# Fitting a nanobody to a GIY-YIG nuclease family protein

A surface that mixes greasy and charged side chains poses a chemical problem: a binder must cover the hydrophobic groups without leaving buried charges unpaired. Our target, a GIY-YIG nuclease family protein from Rhodobacterales, presents such a mixture across helices, loops and a strand.

Target sequence: MAFYTYILTCHSNTATFIGVTGDLSKRVGRHKSGCGSEYTAKHNINKLVYFEAHDTLSQAFARERKLRRWRHALKDVLINDTNPSWSDLNPEASYA

Starting nanobody (VHH): EVQLVESGGGVVQPGGSLRLSCAASGFTFSDYASYWYRQAAGIERELIAYIDPRGKTLYVDSVKGRFTISRDNSENTMYLQMNSLRAEDTGLYYCAKLAPLYRSSGYQIIWGQGTLVTVSS

Modelled complex:
Amino acid sequence: MAFYTYILTCHSNTATFIGVTGDLSKRVGRHKSGCGSEYTAKHNINKLVYFEAHDTLSQAFARERKLRRWRHALKDVLINDTNPSWSDLNPEASYA
Amino acid sequence: EVQLVESGGGVVQPGGSLRLSCAASGFTFSDYASYWYRQAAGIERELIAYIDPRGKTLYVDSVKGRFTISRDNSENTMYLQMNSLRAEDTGLYYCAKLAPLYRSSGYQIIWGQGTLVTVSS
């Protein structure tokens, strides 16, 4: 079982939201439908641009806290490195 | 498989220097952002330095001007040159990188085992 720390952006890539979930597909779907949070619904922050897996919920939350403390430029570097087109990512994780 | 192995830790006097190495297998440092963290006793690991695939670096204020992160792509090794060491630099030093998840757009963090740096007179 994996827990995820993830980053959403708006269309213009200027506003971000960082969250934690045990079910990334369900959580991202709720954000896209406007039922994820009041903040993300209000600002249309629903594009999944980065996510990472952790073994425990505690690790995922620790990562969320660290990412929230990062300056905007460092978060941009993370996304540019892993998703240079800032594409809306598929939230599925699968193992064969 | 992806592995990171730190080395170069040891005991050094204040004002001294050490160079830490992080050897990678299973991936290429120049393709992914990489990090150095340190952990003092009783504290969470804290980021100290970062290098991206293009070679851009960032440092936290406590090490800025004293530590230099670099990499040698021909040996697939990342380095942390630590100069003007102080007692507060004592701790366990880790390298880390992001690895893609299998059949996924997501990542996981890979940590090394850590190498101990002790700064004491």

All structures and binding outcomes here are computed predictions, not measurements. Residues are numbered sequentially along each chain, not by an antibody scheme. Each design is made from, and compared with, the best so far, called the reference.

## 1. G106N

Q: Does G106N hurt the nanobody's predicted binding?

A: Yes, it is predicted to hurt. Gly106 in CDR3 only grazes target Phe51, and with asparagine there the binder has no reliable pose. Glycine may allow a backbone shape or close approach that a larger residue cannot.

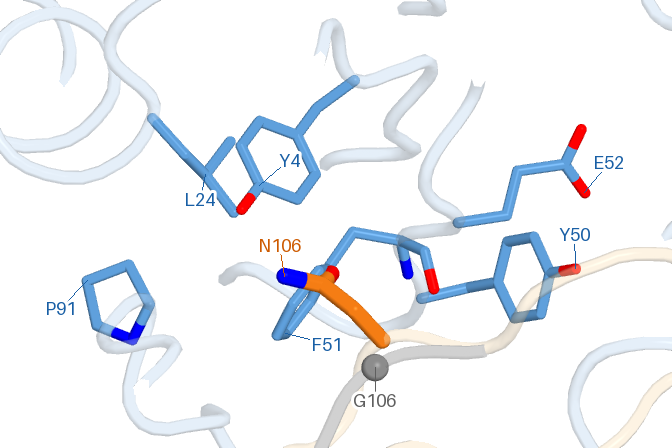
G106N laid onto the reference pose near target Tyr50, Phe51 and Glu52, with the old residue in gray, the new in orange and the target's in blue. These views use one predicted model apiece and draw its polar contacts as dashes; the description keeps to bonds found in a majority of the models.

## 2. S105R

Q: Is the interaction with the target likely to be reinforced by S105R?

A: No, it is predicted to stay about as it is. Ser105 in CDR3 rests against target Phe51 and Leu89, and the longer arginine also reaches Tyr95. Elsewhere, binder Arg103 gains a hydrogen bond to target Ser94, while binder Pro53 loses contact with target Asp81. The gains and the loss may offset each other, and the change is not kept.

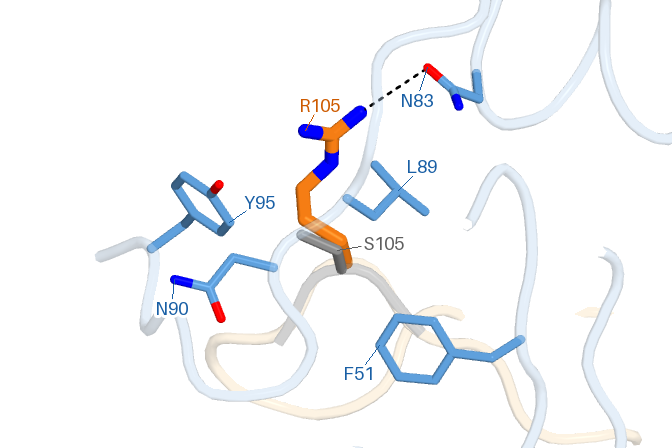
S105R beside target Phe51, Leu89 and Tyr95.

## 3. S34M

Q: If we introduce S34M, should we expect the binder to improve?

A: Yes, expect a large improvement. Neither serine nor methionine at this CDR1 position makes lasting contact with the target. Binder Glu44 gains contact with target Ala62 and binder Pro53 leaves target Asp81, which hardly explains the result. Methionine may fill the nanobody's own core better and steady its loops. This design becomes the reference.

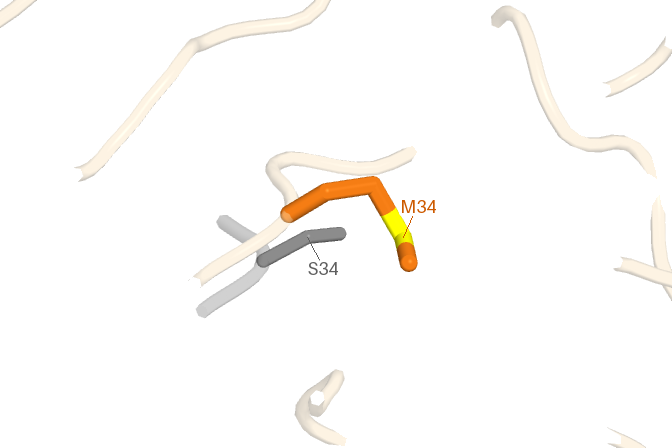
S34M, with no target residue near enough to be drawn.

## 4. S105R

Q: With Met34 in place, does S105R hurt predicted binding?

A: No, predicted binding is essentially unchanged. Arginine lies against target Phe51 and Leu89, just as serine does, so its extra length and charge find no steady new partner. The reference keeps Ser105.

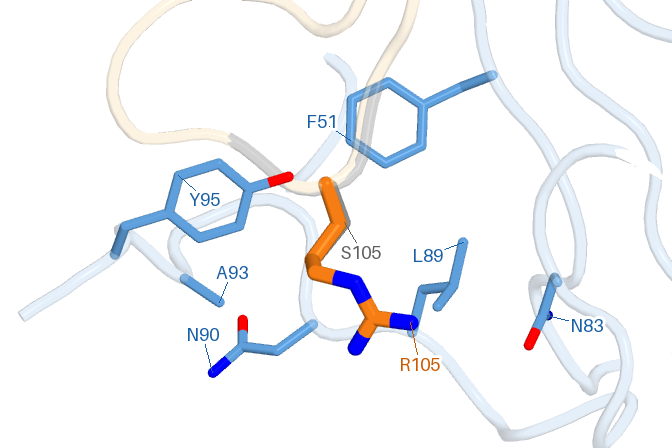
S105R among target Phe51, Leu89, Ala93 and Tyr95.

## 5. L98I and Q108W

Q: Are L98I and Q108W likely to reinforce the interaction?

A: No, they are predicted to undermine it badly. In CDR3, Leu98 touches target Thr82, while Gln108 has no regular partner on the target. The variant cannot be placed with confidence. Isoleucine's branch near the backbone or tryptophan's bulk could distort the loop, but their effects cannot be separated.

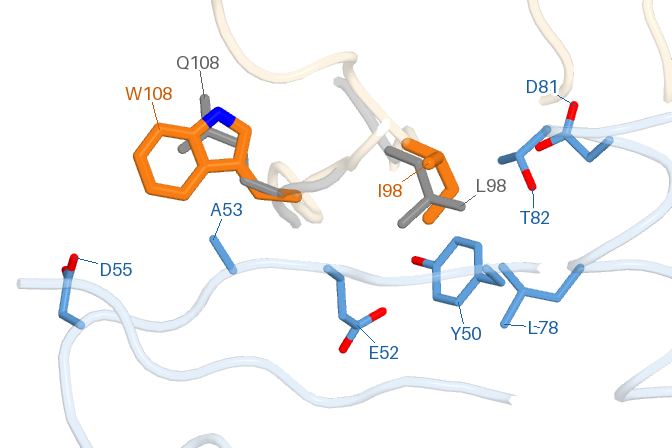
L98I and Q108W with target Glu52, Ala53, Leu78 and Thr82.

## 6. Y35I

Q: Should we expect a better binder from Y35I?

A: No, expect a steep decline. Tyr35 in CDR1 only brushes target Leu78 and Asp81, yet isoleucine leaves no dependable binding pose. The aromatic ring may support neighbouring binder residues in a way that its light target contacts do not reveal.

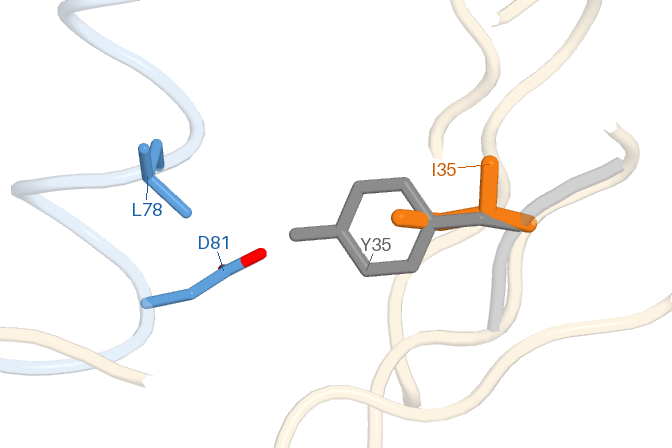
Y35I laid onto the reference pose, near target Leu78 and Asp81.

## 7. L58K and S104A

Q: Do L58K and S104A hurt predicted binding?

A: Yes, the predicted damage is large. Leu58 in CDR2 sits against target Leu74 and Val77, while Ser104 in CDR3 skims target Phe51, Glu92 and Ala93. After both changes the pose is uncertain. Putting a charged lysine on a hydrophobic helix face is a plausible cause, although the alanine may contribute.

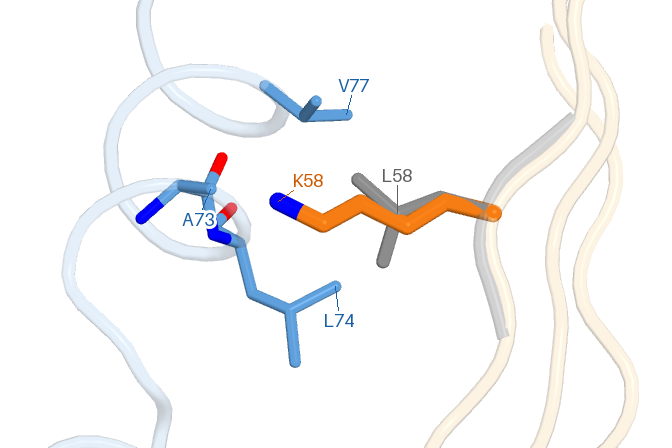
L58K facing target Ala73, Leu74 and Val77.

## 8. Y50F

Q: Is the interaction likely to be reinforced by Y50F in the binder?

A: No, the modelled interaction is left much as it is. Both tyrosine and phenylalanine at this CDR2 position lean on target Val77. This suggests that the ring supplies the contact and the hydroxyl adds little in this design. The reference retains tyrosine.

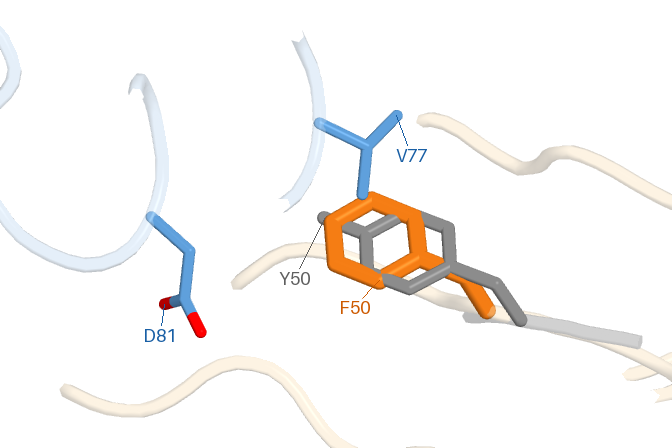
The binder's Y50F next to target Val77 and Asp81.

## 9. L101D

Q: If we introduce L101D, should we expect improvement?

A: No, expect a large decline. Leu101 in CDR3 covers Ala53 on the target's strand, and the aspartate variant finds no convincing pose. A short, charged side chain is costly to remove from water, so it probably suits this nonpolar contact poorly.

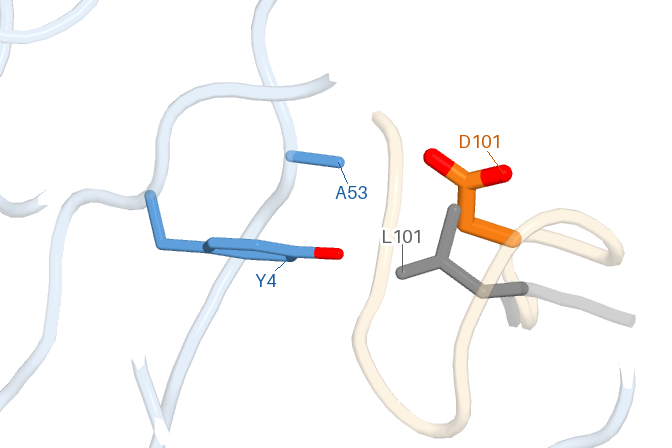
L101D near target Tyr4 and Ala53.

## 10. D52S and S105R

Q: Do D52S and S105R hurt predicted binding?

A: No, they are predicted to help greatly. Binder position 52, in CDR2, has no steady target contact before or after. Arg105 keeps serine's contacts with target Phe51 and Leu89 and adds Tyr95.

Because S105R alone makes little difference to the same reference, the gain seems to need D52S, by itself or together with the arginine. The contacts do not show why, though removing a negative charge may settle CDR2 or ease its approach to target Asp81. Both changes join Met34 in the new reference.

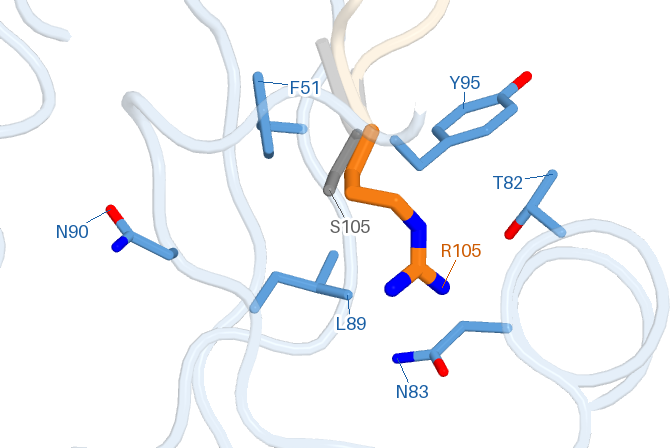
S105R with target Phe51, Thr82, Leu89 and Tyr95.

## 11. R103S and Y107F

Q: Are R103S and Y107F likely to strengthen the interaction?

A: No, it is predicted to weaken sharply. In CDR3, Arg103 lightly touches target Ala93 and Ser94. Binder Tyr107 nestles against target Tyr50 and Thr82, and its backbone hydrogen-bonds to that of target Phe51 and Ala53. The variant has no trustworthy pose. Phenylalanine preserves the ring and backbone, so the missing hydroxyl, the loss of Arg103 or both may be responsible.

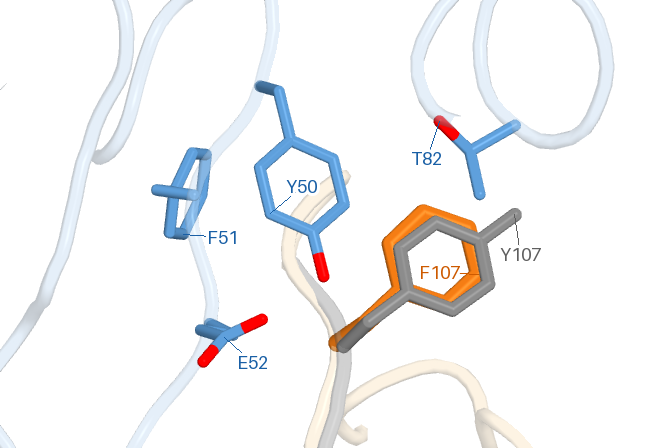
Y107F beside target Tyr50, Phe51, Glu52 and Thr82.

## 12. R103S and R105G

Q: Should we expect the binder to improve with R103S and R105G?

A: No, expect it to fare far worse. Binder Arg103 grazes target Ala93 and Ser94, and binder Arg105 lies along target Phe51, Leu89 and Tyr95. Without them, no clear binding pose emerges. The changes remove positive charge and contact surface, and glycine may loosen CDR3, but neither change can be singled out.

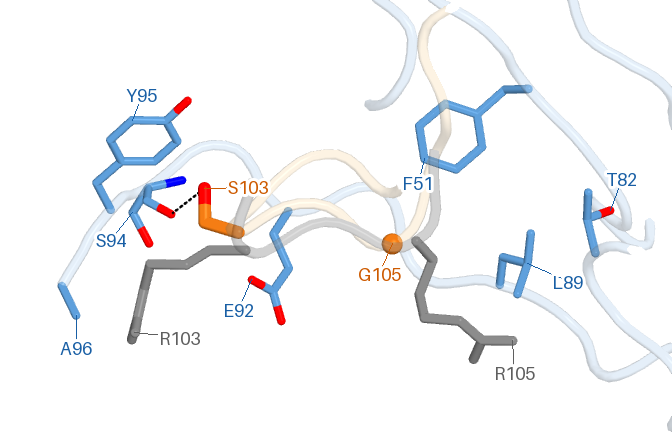
R103S and R105G near target Phe51, Leu89, Ser94 and Tyr95.

## 13. L98W and R103V

Q: Do L98W and R103V hurt predicted binding?

A: Yes, predicted binding suffers heavily. In this reference, binder Leu98 meets target Leu78, while binder Arg103 makes its glancing contact with target Ala93 and Ser94. The variant cannot be positioned reliably. Tryptophan may be too large for the space beside the helix, and valine may be a poor substitute for a long, basic side chain.

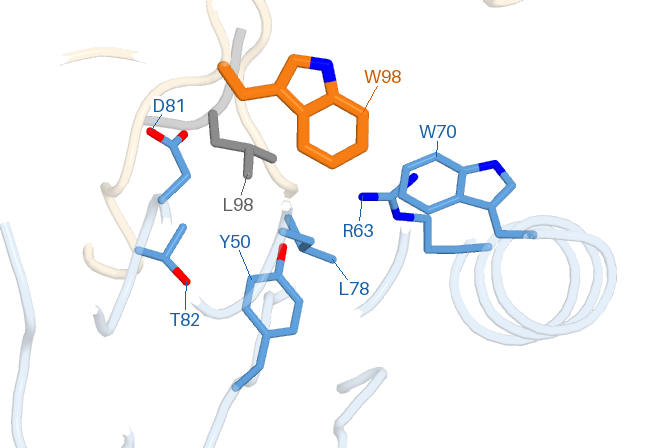
L98W among target Trp70, Leu78, Asp81 and Thr82.

## 14. L58I and R103K

Q: Is the interaction likely to be reinforced by L58I and R103K?

A: Yes, it is predicted to be reinforced. Binder Ile58 covers target Ala73, Leu74 and Val77, as leucine does. Binder Lys103 keeps the positive charge and brushes target Tyr95 as well as Ala93 and Ser94. Binder Tyr50 loses its packing against target Asp81, though the two share a hydrogen bond. These small shifts do not identify the cause, and either change might refine the fit. Both carry forward in the new reference.

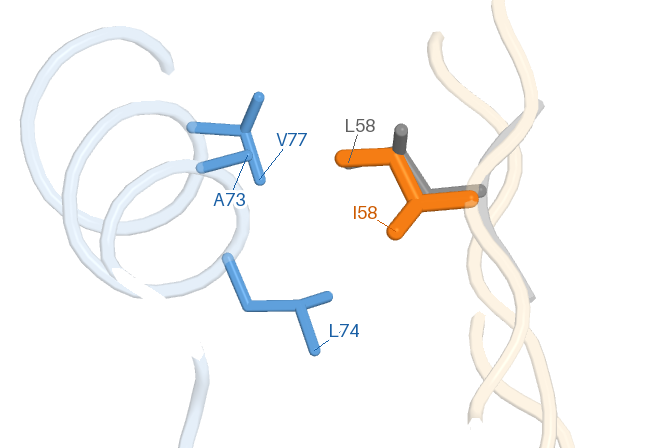
L58I facing target Ala73, Leu74 and Val77.

## 15. Y50R and R105G

Q: If we introduce Y50R and R105G, should we expect the binder to improve?

A: No, expect a decline. Binder Arg50 stays on target Val77 and replaces tyrosine's hydrogen bond to Asp81 with a salt bridge. Binder Tyr35 and Tyr107 gain hydrogen bonds to target Asp81 and the Thr82 backbone, respectively.

However, Gly105 scarcely reaches target Phe51 and Leu89 and loses Tyr95, while binder Ile58 comes away from target Ala73 and Leu74. The lost packing appears to outweigh the new polar bonds.

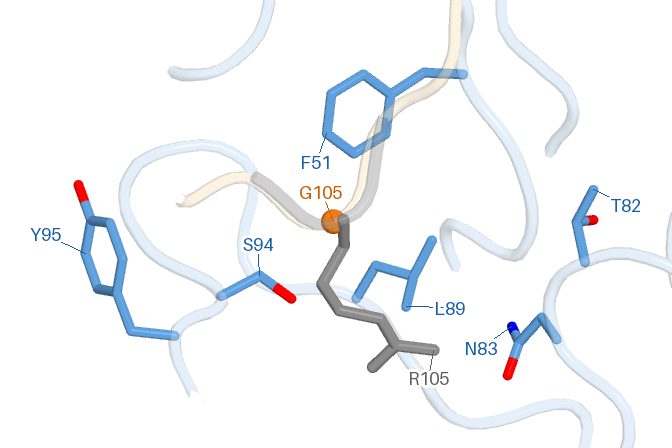
R105G beside target Phe51, Leu89 and Tyr95.

## 16. A33I and Y50R

Q: Do A33I and Y50R hurt predicted binding?

A: Yes, the predicted loss is large. In CDR1, Ile33 presses on target Asp81, which alanine only skims. Binder Arg50 forms a salt bridge with that aspartate but gives up target Val77. Binder Tyr35 and Tyr107 gain the same hydrogen bonds as in design 15.

Meanwhile, binder Ile58 loses target Ala73 and Leu74, and binder Leu98 loses target Leu78. Crowding around Asp81 may push the nanobody off the hydrophobic part of the helix. The reference stands.

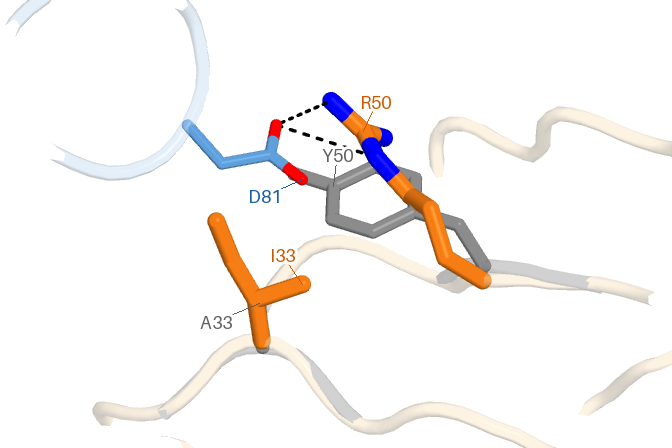
A33I and Y50R around target Asp81, with the old binder laid onto the new pose.

## What this target wants from a binder

Design 14 is the best overall, carrying S34M, D52S, L58I, R103K and S105R. It has a confidently modelled interface and is predicted to bind far better than the start.

Final sequence: EVQLVESGGGVVQPGGSLRLSCAASGFTFSDYAMYWYRQAAGIERELIAYISPRGKTIYVDSVKGRFTISRDNSENTMYLQMNSLRAEDTGLYYCAKLAPLYKSRGYQIIWGQGTLVTVSS

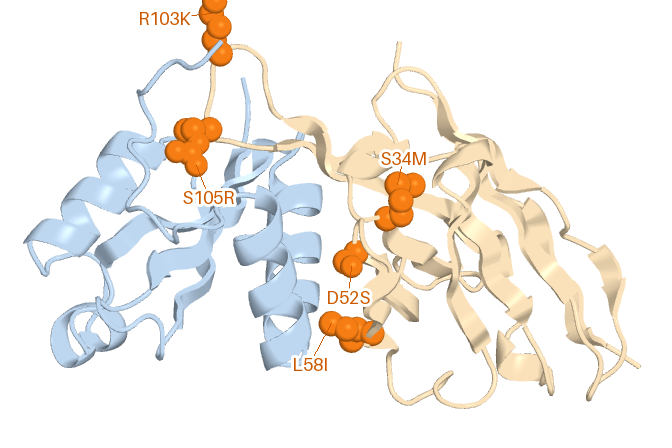
The whole final complex, with the target pale blue, the binder pale orange and the side chains that differ from the start as orange spheres.

On the target's helical surface, the predictions favor hydrophobic cover: binder Leu47 on Trp70 and Leu74, binder Ile58 on Ala73, Leu74 and Val77, and binder Leu98 on Leu78. An aromatic ring at binder position 50 suits target Val77.

Along the strand, they favor binder Tyr107, paired through its backbone with target Phe51 and Ala53, together with glycine at 106 and nonpolar leucine at 101. The best design has long, basic side chains at 103 and 105, although Arg105 alone brings no clear gain.

The framework supplies polar partners, which these designs leave untested. Binder Glu44 pairs with target Arg65 and Lys66, Glu46 with target Arg69, and Asp61 with target Arg71, while binder Tyr37 hydrogen-bonds to target Arg63. Behind the main contacts, the predictions favor binder Met34, Tyr35 and, at least alongside Arg105, Ser52.

They disfavor Asn106, Ile35 and Asp101 in the binder. Paired changes also suggest caution with lysine at 58, arginine at 50, short residues at 103, glycine at 105, and replacing Leu98 or Tyr107. Above all, the predictions favor preserving hydrophobic packing over trading it for extra polar bonds.